Engineer: The target is an antitoxin SocA-like Panacea domain-containing protein from Alphaproteobacteria, with this sequence: MEKRIRFKFAAEKALAAIHYMVCESPGIDLHGMMKTCYFADKSHLEKHKRPVFGATYRAMRFGPVPLEIYEMAKGESYWLAELQVDSLPWRLDGYKLHLADTQTNSCAPDLGALSKTDIDEIQSALQLACSLSFDARTRATHGDDWQRAELGIMQYEDMIPESPNKGELVAYLRETAHNLRL

The starting design is a 72-residue minibinder: QKLKKKIEKFFKVFFKKAKKNIEMFLDDEKMYRSEYDDDDGDDDEEESRDDFKKMIYKVLEDFFEEFYEEFF

Here is the predicted structure of the unmutated complex.
Amino acid sequence: MEKRIRFKFAAEKALAAIHYMVCESPGIDLHGMMKTCYFADKSHLEKHKRPVFGATYRAMRFGPVPLEIYEMAKGESYWLAELQVDSLPWRLDGYKLHLADTQTNSCAPDLGALSKTDIDEIQSALQLACSLSFDARTRATHGDDWQRAELGIMQYEDMIPESPNKGELVAYLRETAHNLRL
Amino acid sequence: QKLKKKIEKFFKVFFKKAKKNIEMFLDDEKMYRSEYDDDDGDDDEEESRDDFKKMIYKVLEDFFEEFYEEFF
Repeated sequence: MEKRIRFKFAAEKALAAIHYMVCESPGIDLHGMMKTCYFADKSHLEKHKRPVFGATYRAMRFGPVPLEIYEMAKGESYWLAELQVDSLPWRLDGYKLHLADTQTNSCAPDLGALSKTDIDEIQSALQLACSLSFDARTRATHGDDWQRAELGIMQYEDMIPESPNKGELVAYLRETAHNLRL
Repeated sequence: QKLKKKIEKFFKVFFKKAKKNIEMFLDDEKMYRSEYDDDDGDDDEEESRDDFKKMIYKVLEDFFEEFYEEFF
């Protein structure tokens, strides 16, 4: 039975990234934020042979959704406990995220959990997602990886673009991803 | 053997996951509808209902796979 690529989700990176995204784009909605994470993970995987977050993606009607990040963005108490924080630096108002009242007008997210390449890919992904409408983001994220999941859990094997090196990368990640510190 | 307690915990986790998936689907639908205030026709509603059924089927499918691996 073939082993699936499964990463250990990088919760501290997700906290930093959501905070960063809200700082850069106050009022970003959940759709834009979730697709930003997908774009960042997919691009980082292509360029650097690992994702940024390693989230579990479900193929939803309007594109991939990283389950752990969706929960964290909504402020689920499980993630406050896992991150050992009393509160998050953002609040969800309807479907849009804004800085929490405890944040000043000057936003200073702690990016220490994120590598240089993590930040670069998140930055590029945010610019892309914010330049697209809801419909355009949906169309851009209904690729082969999304389609093959048939509205279920997406496979990282399918998120890796076709290339002469894909088989090698897949084999490597099948053996290592579950222990990889992102 | 505390099999009953183990099974009860397993189902509790499943229902929590299923609820979260349903909430995600509804959130996406509400965000979509907020961009289009007008009724756009029956094809959109039928497709949404078909996608919902397919998502539920996949959630159940995932559940049965996890159940078999845990208990068989």

How does it sit?

Analyst: The structures are computed, and each change in binding is a model's prediction for that variant's interface, not a measurement. On the binder's first helix, M24 rests against target M60, V65, L67 and Y70, while M31 and Y32 meet target F134. Y36, in the following loop, reaches target D135. The second helix offers acidic side chains to target R58 and R61.

Engineer: With that design as the parent, what do F25L, K30G and D62T do?

Analyst: The candidate ranks lower. On the first helix, F25 lies against target M60 and R61, whereas leucine only grazes M60, and glycine gives up most of K30's contact with target Y95. On the second, threonine loses D62's salt bridge to target R58. Any of these losses could contribute.

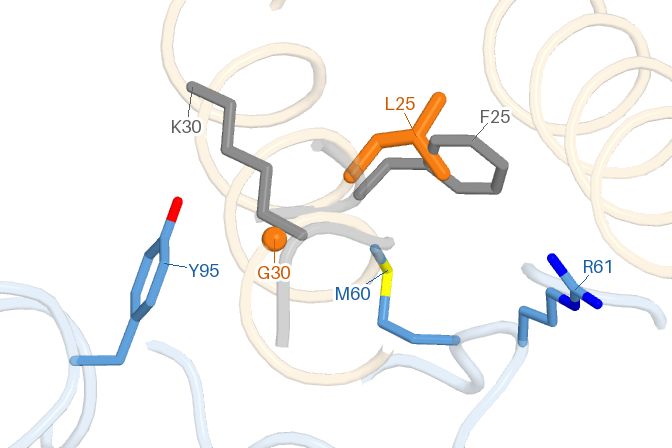
F25L and K30G near target M60, R61 and Y95, with old side chains gray, new ones orange and target residues blue. Each close-up shows one of several predicted models, with close polar atoms joined by dashes; the description keeps to bonds found in a majority of the models.

Engineer: What about N21Q, E23F and D44T?

Analyst: The ranking is about the same, so the parent stays. Glutamine keeps N21's hydrogen bond and packing with target R58, and position 23 makes little contact either way. Threonine drops D44's backbone hydrogen bond and salt bridge with target R61, which suggests those are dispensable.

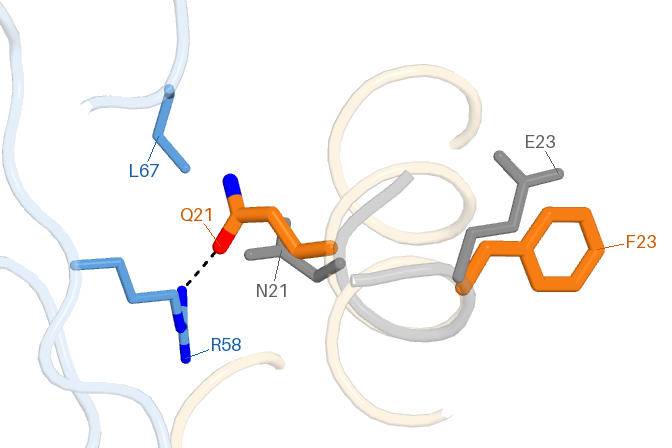
N21Q and E23F, with target R58 and L67.

Engineer: And Y36H alone, in the loop?

Analyst: It is predicted to bind better and becomes the parent. Histidine keeps tyrosine's hydrogen bond to target D135 but no longer packs against it. A smaller polar ring may suit that carboxylate, though the contacts show no clear gain.

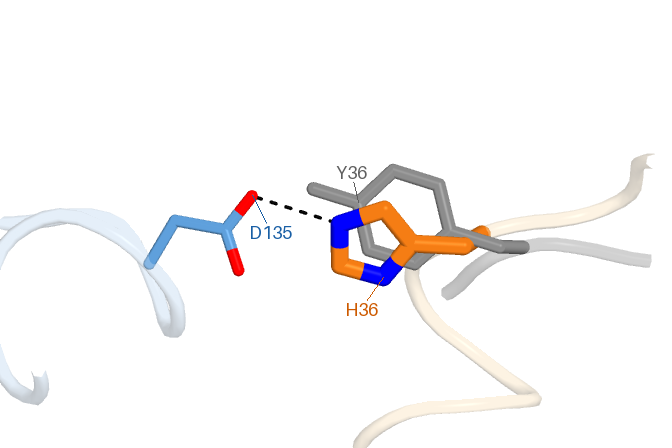
Y36H beside target D135.

Engineer: How does the pair Y32G and D51L fare?

Analyst: It underperforms in silico. Binder Y32 lies against target F62 and F134, which glycine can hardly reach, and glycine also tends to destabilize helices. On the second helix, leucine keeps D51's packing on target R61 and L151 but cannot form its salt bridge with R61. Either mutation could be responsible.

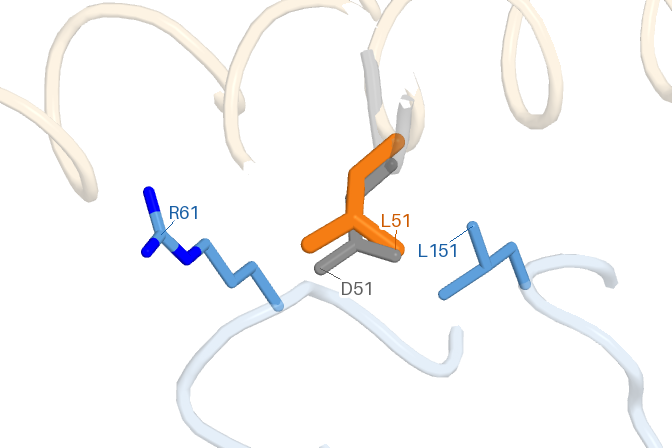
D51L with target R61 and L151.

Engineer: Suppose Y32G comes with E23D and E29M instead?

Analyst: That is a poorer predicted binder than the parent. The aromatic packing at binder position 32 again disappears. Methionine loses E29's salt bridge and packing with target R61 and only brushes target F62, while position 23 stays marginal. Binder D28 gains hydrogen bonds to the target backbone at R61 and F62, apparently too little to compensate.

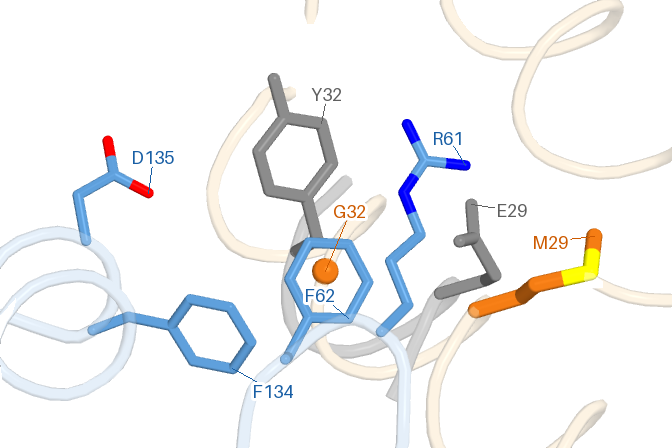
E29M and Y32G, with target R61, F62, F134 and D135.

Engineer: What happens with N21Y and S48D?

Analyst: Predicted binding is weaker. Tyrosine packs on target R58 and L67 but lacks N21's hydrogen bond to R58. On the second helix, aspartate turns S48's hydrogen bond with target R61 into a salt bridge, yet binder D44 loses its own bridge and D51 its packing there. I infer that another acid may simply compete for that arginine.

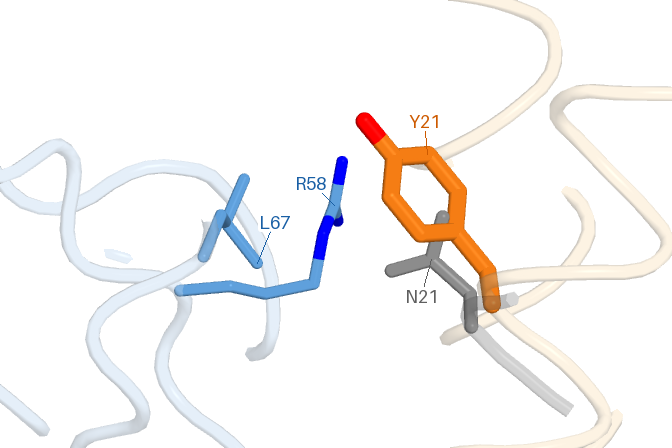
N21Y beside target R58 and L67.

Engineer: What does the charge reversal K58E do?

Analyst: It ranks lower. Binder K58, on the second helix, lies against target E150 and G152. Glutamate still packs on that loop, at L151 and G152, but puts a negative charge near E150. Repulsion is the likely explanation.

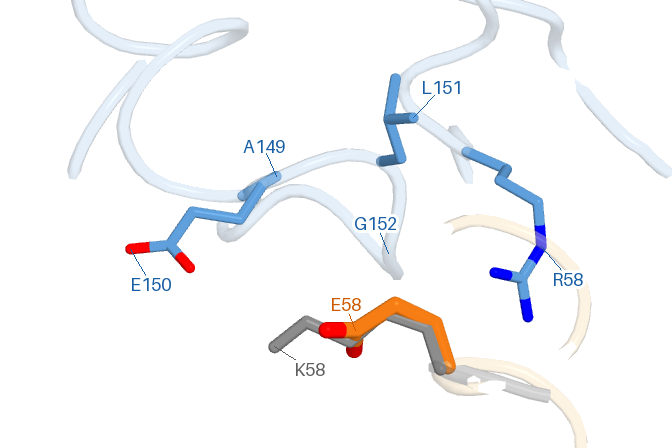
K58E with target R58 and the stretch from A149 to G152.

Engineer: How about Y32M with D62F?

Analyst: This candidate is predicted to bind far more weakly. The mutations remove the ring that meets target F62 and F134 and the acid that pairs with target R58. The model cannot place the binder reliably, so I cannot describe new contacts or divide the blame.

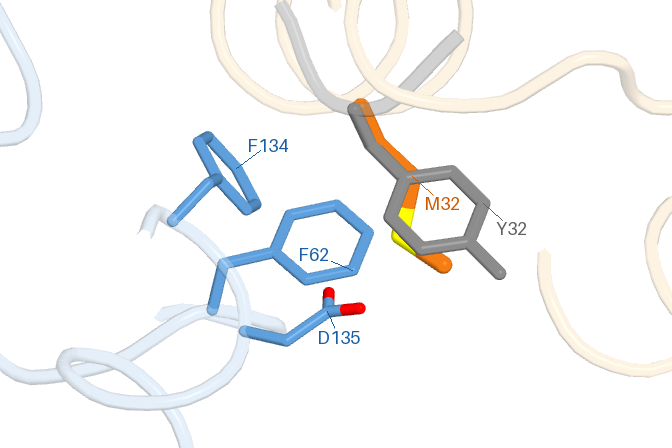
Y32M with target F62, F134 and D135.

Engineer: And E47A, K54G and K58Y, all on the second helix?

Analyst: Together they underperform the parent in silico. Position 47 scarcely contacts target R61 before or after. Glycine gives up most of K54's packing on target L151. Tyrosine at 58 reaches target R58, G152 and I153 but leaves E150, and binder N21, M24 and F25 each lose some packing. The new ring may disturb how the first helix sits.

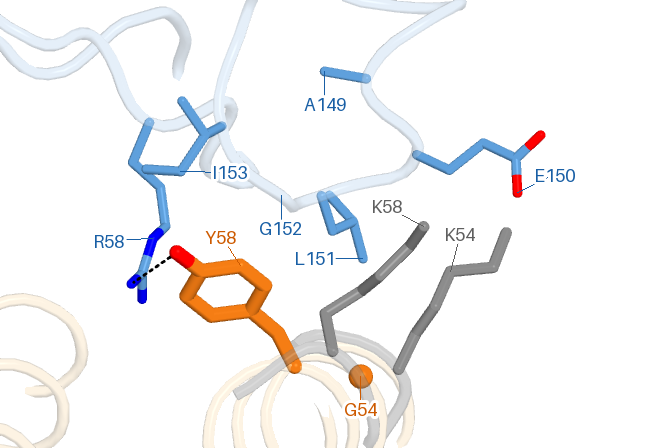
K58Y and K54G, with target R58 and the stretch from A149 to I153.

Engineer: What comes of H36Q and M55L?

Analyst: The pair is predicted to bind worse. Glutamine loses the loop histidine's hydrogen bond to target D135. On the second helix, leucine packs on target R58 and M60, which M55 only skims. The lost hydrogen bond plausibly outweighs that packing, though neither mutation is seen alone.

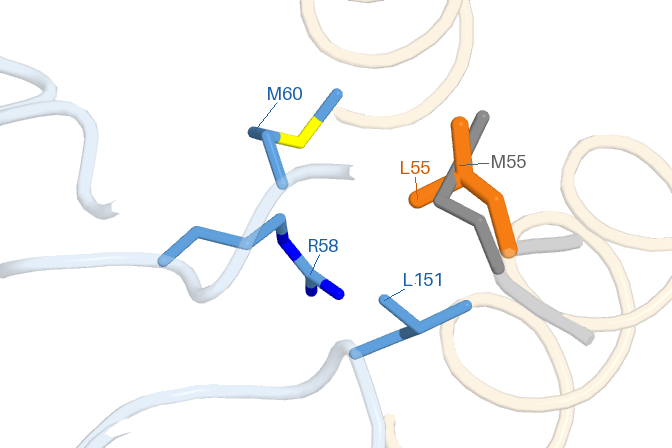
M55L with target R58, M60 and L151.

Engineer: What about D28F and V59I?

Analyst: This candidate outperforms the parent in silico and replaces it. On the first helix, D28 rests on target F62, whereas phenylalanine reaches target L30, H31, V65 and Y70, a largely hydrophobic patch well suited to a ring. Position 59 makes only glancing contact with target R58 either way, and binder D62 loses its bridge to that arginine. The phenylalanine is the likelier cause, but it is not isolated.

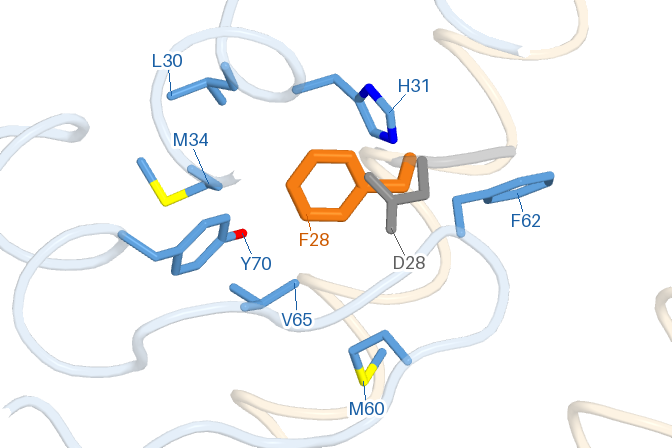
D28F among target L30, H31, M34, M60, F62, V65 and Y70.

Engineer: How do K16R and M24A compare with that parent?

Analyst: They rank higher, and both carry forward. K16 has no stable partner, while arginine forms a salt bridge with target E71, which binder K20 relinquishes, and packs on target Y78. Alanine loses M24's contacts with target V65 and L67 but keeps M60 and Y70, adding a backbone hydrogen bond to Y70. With binder F28 already against V65, a small residue may let the helix settle closer.

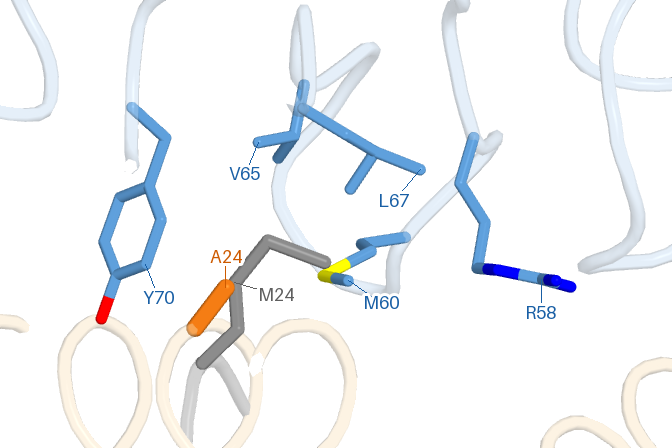
M24A with target R58, M60, V65, L67 and Y70.

Engineer: And K20A, N21S and D62E?

Analyst: Binding is predicted to be tighter, making this the new parent. Alanine trades K20's salt bridge with target E76 for packing on target L67 and Y70, and still touches E71. Serine keeps N21's hydrogen bond to target R58 with less bulk. The longer glutamate bridges to R58, as D62 does in the parent, and also reaches target I153, packing on it and hydrogen bonding to its backbone. Binder K17 gains bonds to target T56 and E68. Closer helix packing and longer reach could both help.

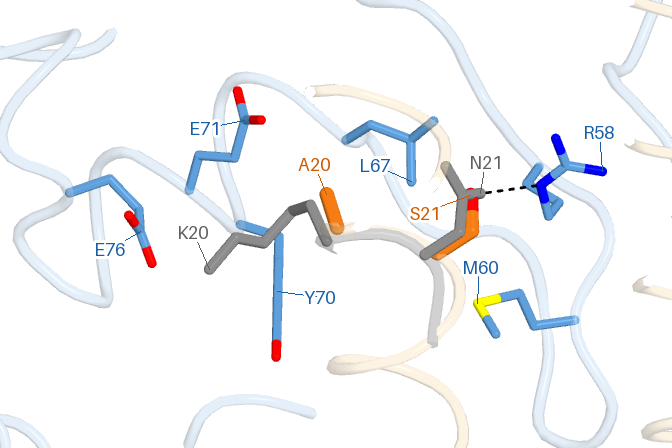
K20A and N21S, with target R58, M60, L67, Y70, E71 and E76.

Engineer: What do the shorter acids in E23D and E66D do?

Analyst: Predicted binding is essentially unchanged, and the parent stays. Either acid at binder position 23 packs on target Y70, makes a backbone hydrogen bond to it and sits near the like charge of target E76. Position 66, previously without a steady partner, gains a salt bridge to target R6, perhaps offset by packing lost at binder A20 and E29.

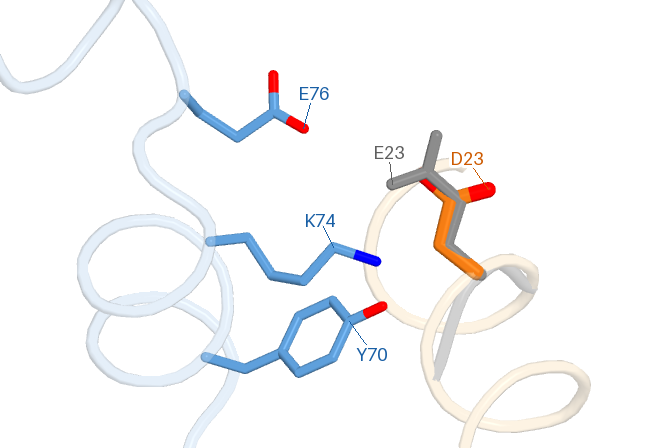
E23D with target Y70, K74 and E76.

Engineer: And D44Y alone?

Analyst: It ranks level with the parent and is not kept. Tyrosine loses the salt bridge to target R61 and only grazes R61 and F62. As with threonine here, the loss seems tolerable, perhaps because binder E29 and D51 also pair with that arginine.

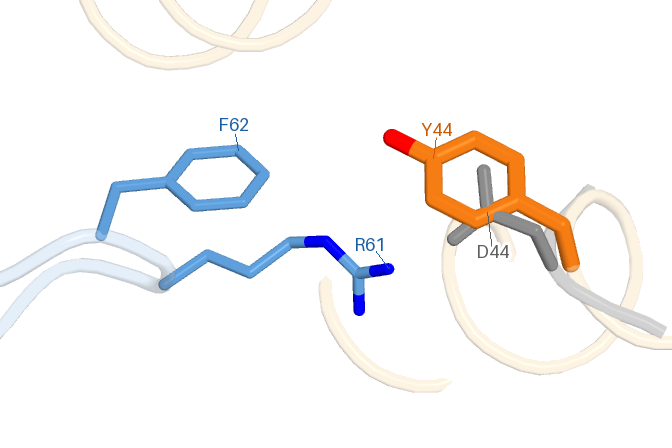
D44Y near target R61 and F62.

Engineer: Which design is best overall?

Analyst: The one carrying K16R, K20A, N21S, M24A, D28F, Y36H, V59I and D62E. It ranks far higher than the start, with a confidently predicted interface: QKLKKKIEKFFKVFFRKAKASIEAFLDFEKMYRSEHDDDDGDDDEEESRDDFKKMIYKILEEFFEEFYEEFF

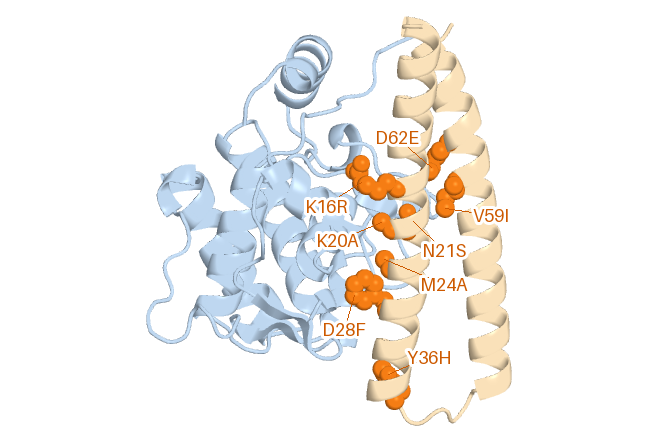
The final complex, with the target pale blue, the binder pale orange and side chains that differ from the start as orange spheres.

Engineer: What does this target want from a binder?

Analyst: The predictions favor a first helix with small residues at 20, 21 and 24, keeping a hydrogen bond from 21 to target R58. They favor an aromatic ring at 28 against target L30, H31, V65 and Y70, and another at 32 against target F62 and F134. Around these, they favor arginine at 16 for target E71, histidine at 36 for target D135, lysine at 58 near target E150, and glutamate at 62 for target R58 and I153. Most of these preferences are inferred from combined mutations, with only 36 and 58 changed alone.

The binder's acids at 29 and 51 seem worth keeping for target R61, while 44 tolerates change. Avoid a negative charge at 58, and be wary of tyrosine at 21, glycine at contact positions, and replacing the ring at 32 or the acid at 62.